Target, a site-specific integrase from Actinomycetes: MTSLAPIMQGFFTERLTGRRASRHTVAAYRDTFRLLLHYTQTELGHPPAALDLADIDADLVGGFLDHLQAGRNNSIATRNARLAAIHSLFGYAALRCPEHALLIQRVLAIPKSAAMSPTCAS

Starting nanobody, numbered sequentially: QVQLQESGGGLVQAGGSLRLSCTTSGFTSDLYLLSWFRQAPGEEREFVGRIWLKDDFTRYADSVKGRFTISRDNAKNTFYLQMNSLKTEDTAVYYCAAKDKFTGLDYWGQGTQVTVSS

All structures and changes in binding described here are computational predictions, not experimental observations.

## Trial 1

With p.Tyr32Phe + p.Arg59Ser + p.Leu105Val, the modelled interaction gets weaker, so the starting design is kept. Binder Tyr32, in CDR1, hydrogen-bonds to target Asp55, which a phenylalanine side chain cannot do. The other mutations shorten side chains that rest against target Leu44 and Gly45 (binder Arg59) and target Arg106 (binder Leu105). Any of these changes could matter, but the variant cannot be placed reliably.

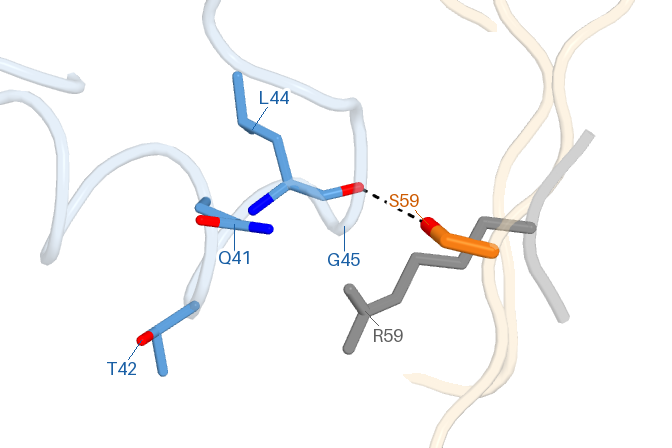
Binder p.Arg59Ser (old side chain gray, new orange) beside target Gln41, Thr42, Leu44 and Gly45 (blue). Each close-up shows one of several predicted models, with close polar atoms joined by dashes; the text counts only contacts that most of the models share.

## Trial 2

The pair p.Phe57Tyr + p.Phe102Tyr leaves the modelled interaction essentially unchanged and is not retained. Binder Tyr57 preserves the ring's contact with target His46 and Pro47 and adds a hydrogen bond to the Gly45 backbone. Binder Tyr102 stays against target Glu99 but loses His100. These changes may offset each other or may simply matter little.

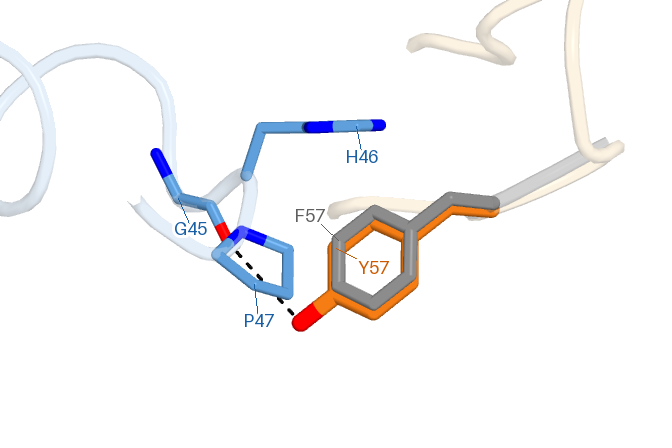
Binder p.Phe57Tyr with target Gly45, His46 and Pro47.

## Trial 3

Introducing p.Leu33Tyr + p.Phe102Tyr makes the modelled interaction stronger, giving the best design so far. Binder Leu33 has no stable target contact, whereas the larger, more polar Tyr33 just reaches target Asp55. Binder Tyr102 again keeps target Glu99 and loses His100. Comparison with trial 2 suggests that Tyr33 contributes, although it is not tested alone and its marginal contact explains little.

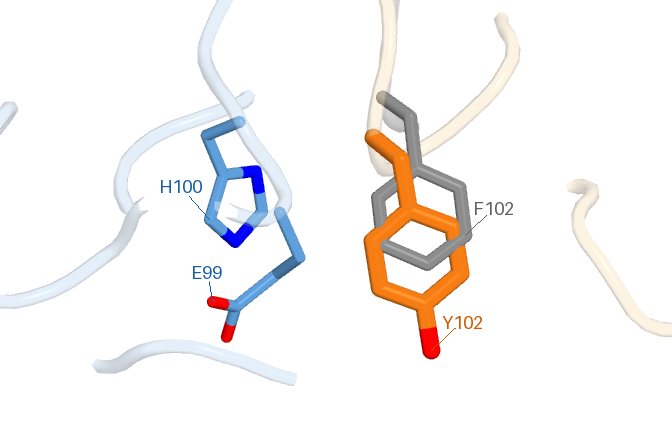
Binder p.Phe102Tyr with target Glu99 and His100.

## Trial 4

After p.Arg50Asn + p.Phe57Tyr, the modelled interaction is much weaker than for the trial 3 design, which stays. Binder Arg50 only grazes target Leu44, and the new contacts are uncertain. Since Tyr57 is tolerated in trial 2, suspicion falls on losing the long, positive arginine, which may support neighboring binder residues or complement this acidic target surface.

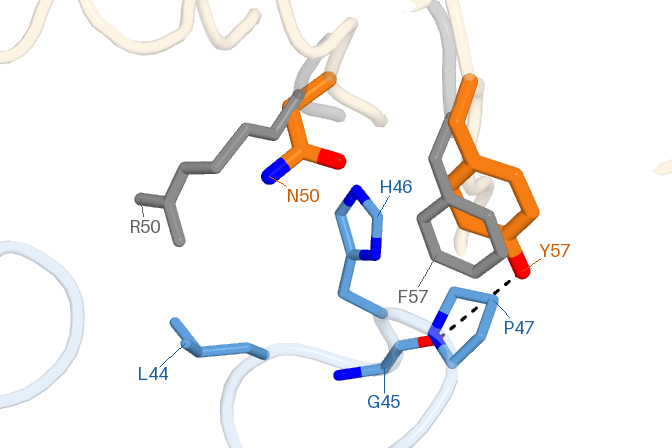
Binder p.Arg50Asn + p.Phe57Tyr with target Leu44 to Pro47.

## Trial 5

Combining p.Lys54Asn + p.Phe57Tyr + p.Tyr102His greatly weakens the modelled interaction, and the set is dropped. Binder Lys54 forms a salt bridge with target Asp52 and a hydrogen bond to the Ala50 backbone. Short, neutral asparagine cannot supply that charge pairing. Without a dependable structure, effects of the altered rings facing target Pro47 and Glu99 cannot be excluded.

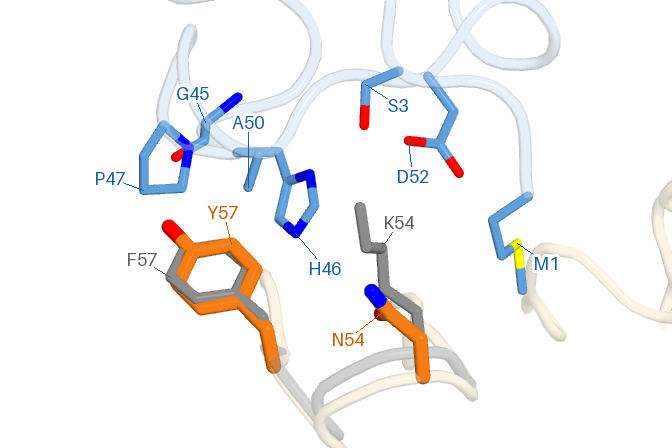
Binder p.Lys54Asn + p.Phe57Tyr, overlaid on the earlier pose, with target His46, Pro47, Ala50 and Asp52.

## Trial 6

The mutations p.Trp52Val + p.Phe57Val + p.Lys101Gln give a far weaker modelled interaction and are discarded. Binder Trp52 and Phe57 together cover target Leu44 to Pro47, and Trp52 hydrogen-bonds to target Asp55. Valines probably leave this patch poorly covered, though their placement is unresolved. Binder Lys101 bonds to target His100 through its backbone, which glutamine could in principle preserve.

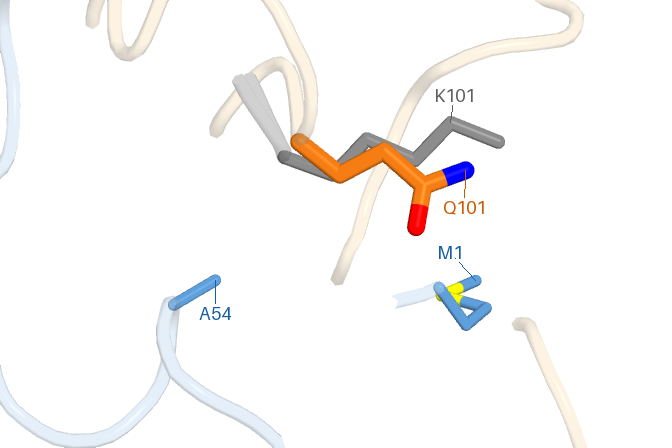
Binder p.Lys101Gln, overlaid on the earlier pose, with target Met1 and Ala54.

## Trial 7

With p.Tyr32Phe + p.Lys99Leu + p.Leu105Phe, the modelled interaction weakens sharply, and none is kept. The binder gives up the hydroxyl facing target Asp55 and the lysine paired with target Asp57, while gaining bulk at the position facing target Leu102 and Arg106. No reliable arrangement emerges, plausibly because nonpolar groups are poor partners for aspartates.

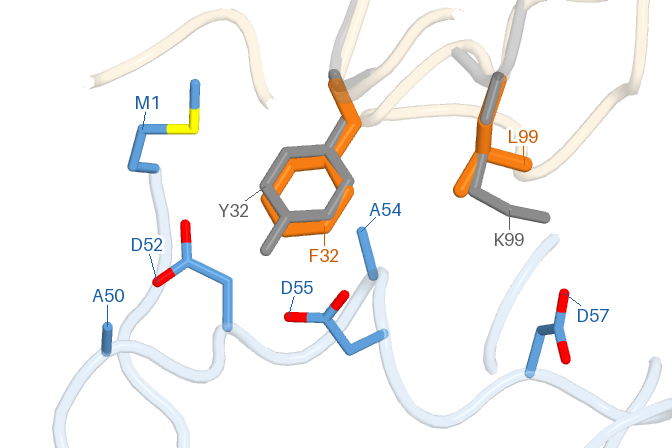
Binder p.Tyr32Phe + p.Lys99Leu, overlaid on the earlier pose, with target Asp52, Asp55 and Asp57.

## Trial 8

The set p.Lys54His + p.Arg59Asn + p.Leu105Gln makes the modelled interaction much weaker and is rejected. Histidine, mostly uncharged, is unlikely to replace the salt bridge to target Asp52. Asparagine may be too short for the hydrogen bonds that binder Arg59 makes to the backbone of target Thr42 and Leu44. The variant's own contacts are undetermined.

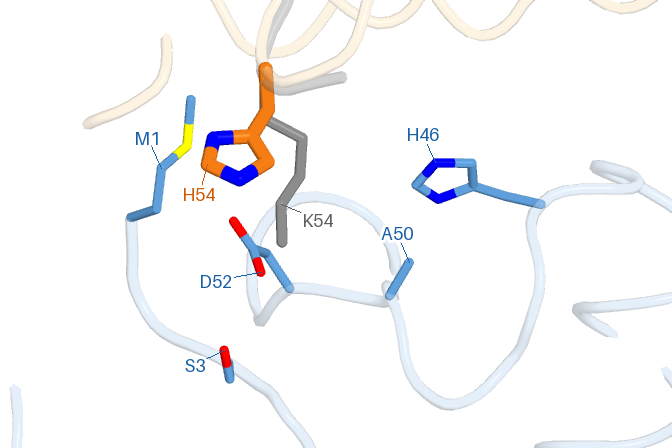
Binder p.Lys54His, overlaid on the earlier pose, with target Ala50 and Asp52.

## Trial 9

For p.Tyr33Phe + p.Arg59Met + p.Leu105Ile, the modelled interaction is far weaker, and the best design so far is unchanged. Sizes are roughly preserved, yet no clear binding geometry results. Methionine lacks arginine's hydrogen-bond donors for the target backbone, one possible cause alongside the lost hydroxyl near target Asp55 and altered branching near target Leu102.

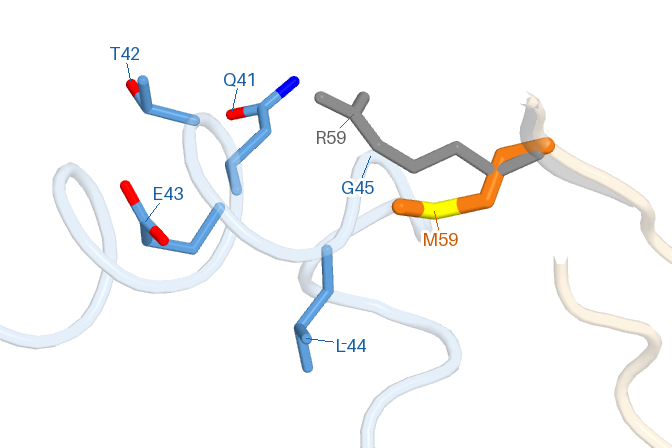
Binder p.Arg59Met, overlaid on the earlier pose, with target Gln41 to Gly45.

## Trial 10

Applying p.Trp52Leu + p.Lys54Val + p.Asp55Thr greatly weakens the modelled interaction, so these CDR2 mutations are set aside. In the best design so far, binder Trp52, Lys54 and Asp55 make polar contacts with target Asp55, Asp52 and His46, respectively. The replacements probably dismantle much of this network, although their positions are uncertain.

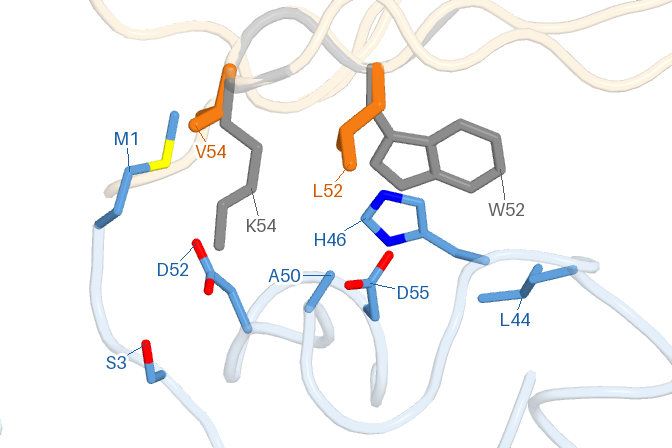
Binder p.Trp52Leu + p.Lys54Val, overlaid on the earlier pose, with target Leu44, His46, Asp52 and Asp55.

## Trial 11

The variant p.Trp52Leu + p.Arg59Tyr + p.Lys101Val has a much weaker modelled interaction and is not carried forward. Its contacts cannot be assigned. Leucine lacks the indole that hydrogen-bonds to target Asp55, and rigid tyrosine may not reproduce arginine's bonds to target Thr42 and Leu44.

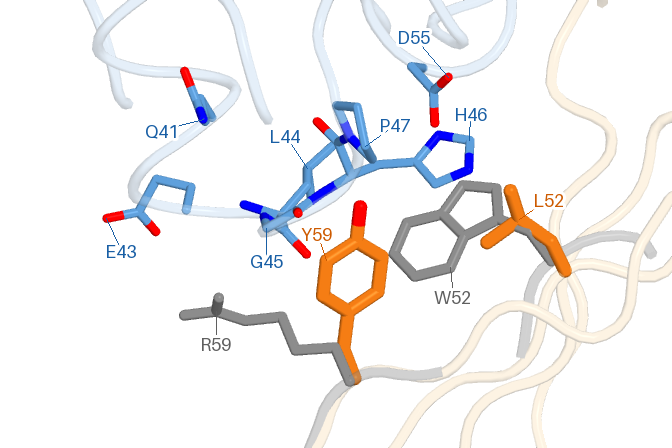
Binder p.Trp52Leu + p.Arg59Tyr, overlaid on the earlier pose, with target Leu44, Gly45, His46 and Asp55.

## Trial 12

With p.Tyr33Ile + p.Tyr102His, the modelled interaction gets far weaker, so both tyrosines stay. Binder Tyr33 lightly brushes target Asp55, and Tyr102 lies against target Glu99. These modest contacts do not explain so large a loss, and the variant yields no trustworthy structure.

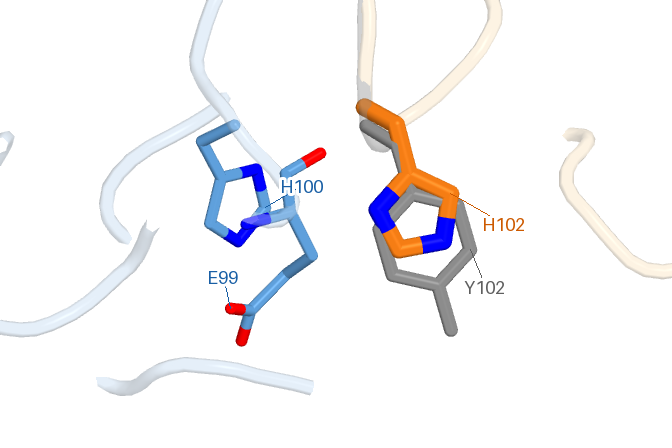
Binder p.Tyr102His with target Glu99 and His100.

## Trial 13

Introducing p.Arg59Tyr + p.Gly104Pro + p.Leu105His sharply weakens the modelled interaction, and the trial 3 design remains. Besides the loss of binder Arg59, proline restricts a flexible CDR3 position near target Leu103, and polar histidine replaces the leucine against target Leu102 and Arg106. Each is a plausible cost, but the new geometry is unresolved.

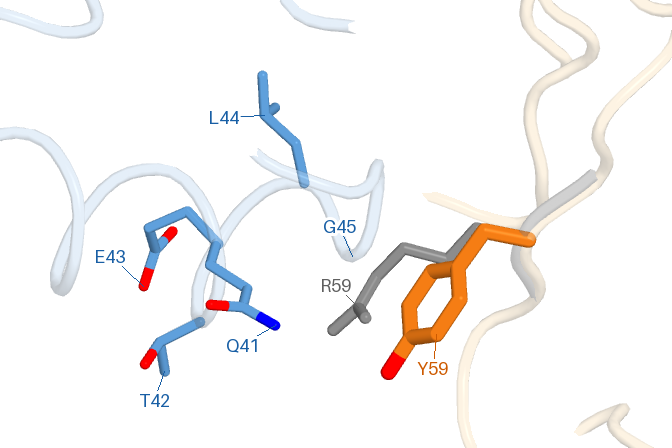
Binder p.Arg59Tyr, overlaid on the earlier pose, with target Gln41 to Gly45.

## Trial 14

After p.Thr28Ile + p.Asp30Ser + p.Tyr32His, the modelled interaction gets stronger, and this becomes the best design so far. Binder His32 loses tyrosine's contact with target Met1 but keeps Asp52, Ala54 and the hydrogen bond to Asp55. Binder positions 28 and 30 have no persistent contacts before or after, so contacts do not explain the gain. Removing Asp30's negative charge may suit the acidic site, although binder Asp106, already near target Asp59, now also approaches Asp57.

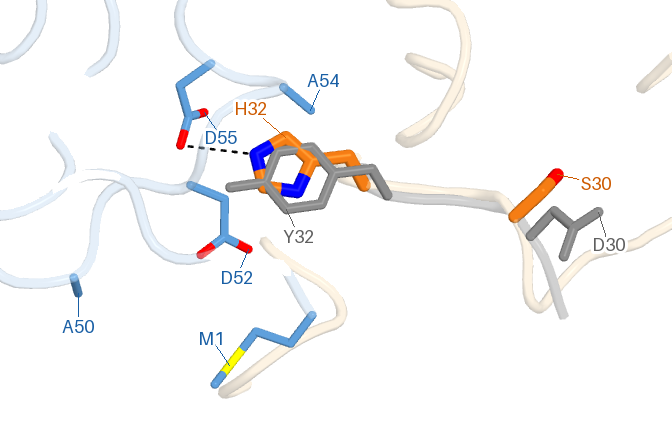
Binder p.Asp30Ser + p.Tyr32His with target Met1, Asp52, Ala54 and Asp55.

## Trial 15

The combination p.His32Tyr + p.Trp52Ala + p.Phe57Tyr leaves the modelled interaction much weaker and is dropped. Both tyrosines are tolerated in earlier designs, making alanine the likeliest cause. Although the variant cannot be placed with confidence, a methyl group could hardly replace tryptophan's contacts with target Leu44, His46 and Asp55.

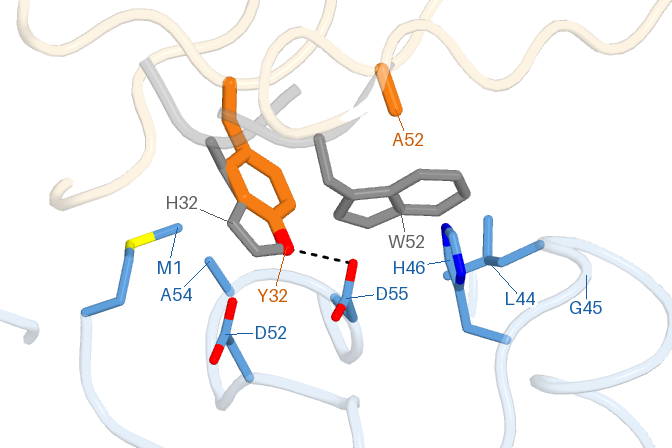
Binder p.His32Tyr + p.Trp52Ala with target Leu44, His46, Asp52 and Asp55.

## Trial 16

Adding p.His32Asn + p.Phe57Tyr + p.Asp106Arg to the trial 14 design strengthens the modelled interaction, and all are kept. Binder Asn32 retains the hydrogen bond to target Asp55 and trades ring packing for a bond to the Ala54 backbone. Binder Tyr57 stays against target His46 and Pro47. Binder Arg106 makes no stable contact, but replacing aspartate probably relieves repulsion from target Asp57 and Asp59.

Elsewhere, binder Lys99 gains a salt bridge to target Asp59, and binder Tyr102 gains a backbone-to-backbone hydrogen bond with target Leu103. Binder Arg59 loses its contact with target Leu44 and a bond to the Glu43 backbone. No single mutation can be credited.

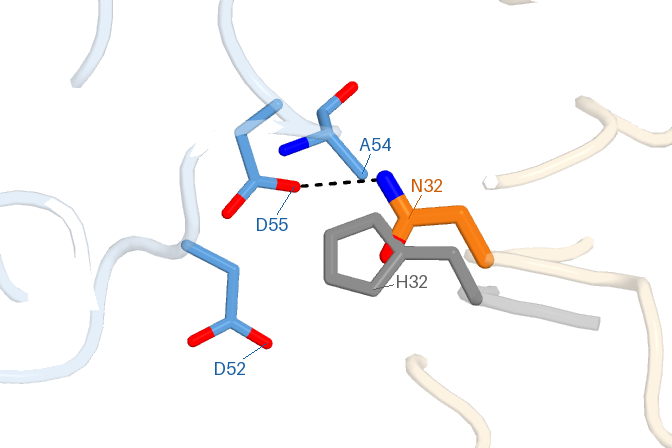
Binder p.His32Asn with target Asp52, Ala54 and Asp55.

## Final design and target preferences

The trial 16 design is the best overall, with a modelled interaction far stronger than at the start and an interface predicted with moderate confidence. It carries p.Thr28Ile + p.Asp30Ser + p.Tyr32Asn + p.Leu33Tyr + p.Phe57Tyr + p.Phe102Tyr + p.Asp106Arg.

Final sequence: QVQLQESGGGLVQAGGSLRLSCTTSGFISSLNYLSWFRQAPGEEREFVGRIWLKDDYTRYADSVKGRFTISRDNAKNTFYLQMNSLKTEDTAVYYCAAKDKYTGLRYWGQGTQVTVSS

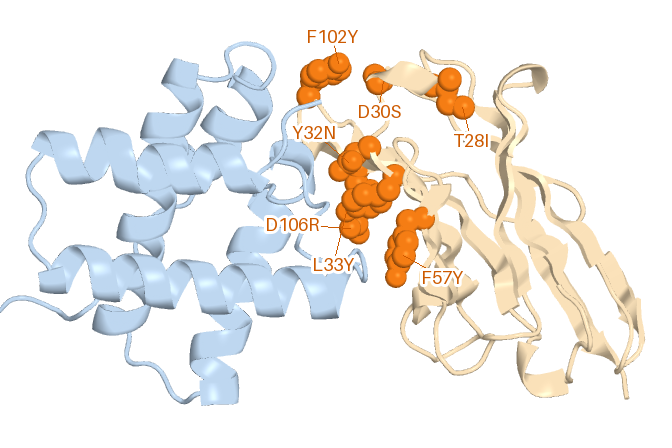
The final complex, with the target pale blue, the binder pale orange and side chains differing from the start as orange spheres.

The predictions favor aromatic coverage of target Leu44 to Pro47, with tryptophan at binder position 52 and phenylalanine or tyrosine at 57. For the target's aspartates, they favor binder Lys54 against Asp52, binder Lys99 against Asp57 and Asp59, and a hydrogen-bonding side chain at binder position 32 against Asp55. Binder Tyr33, Arg50 and Arg59 border target Leu44 and Gly45, while binder Tyr102, Thr103 and Leu105 cover the target's Glu99 to Arg106 segment.

Because mutations always come in groups, individual preferences remain inferences. With that limit, the predictions disfavor shrinking binder Trp52, replacing Leu105, removing the interface lysines and arginines, putting phenylalanine at position 32, or leaving a negative charge at position 106 beside the target's aspartates.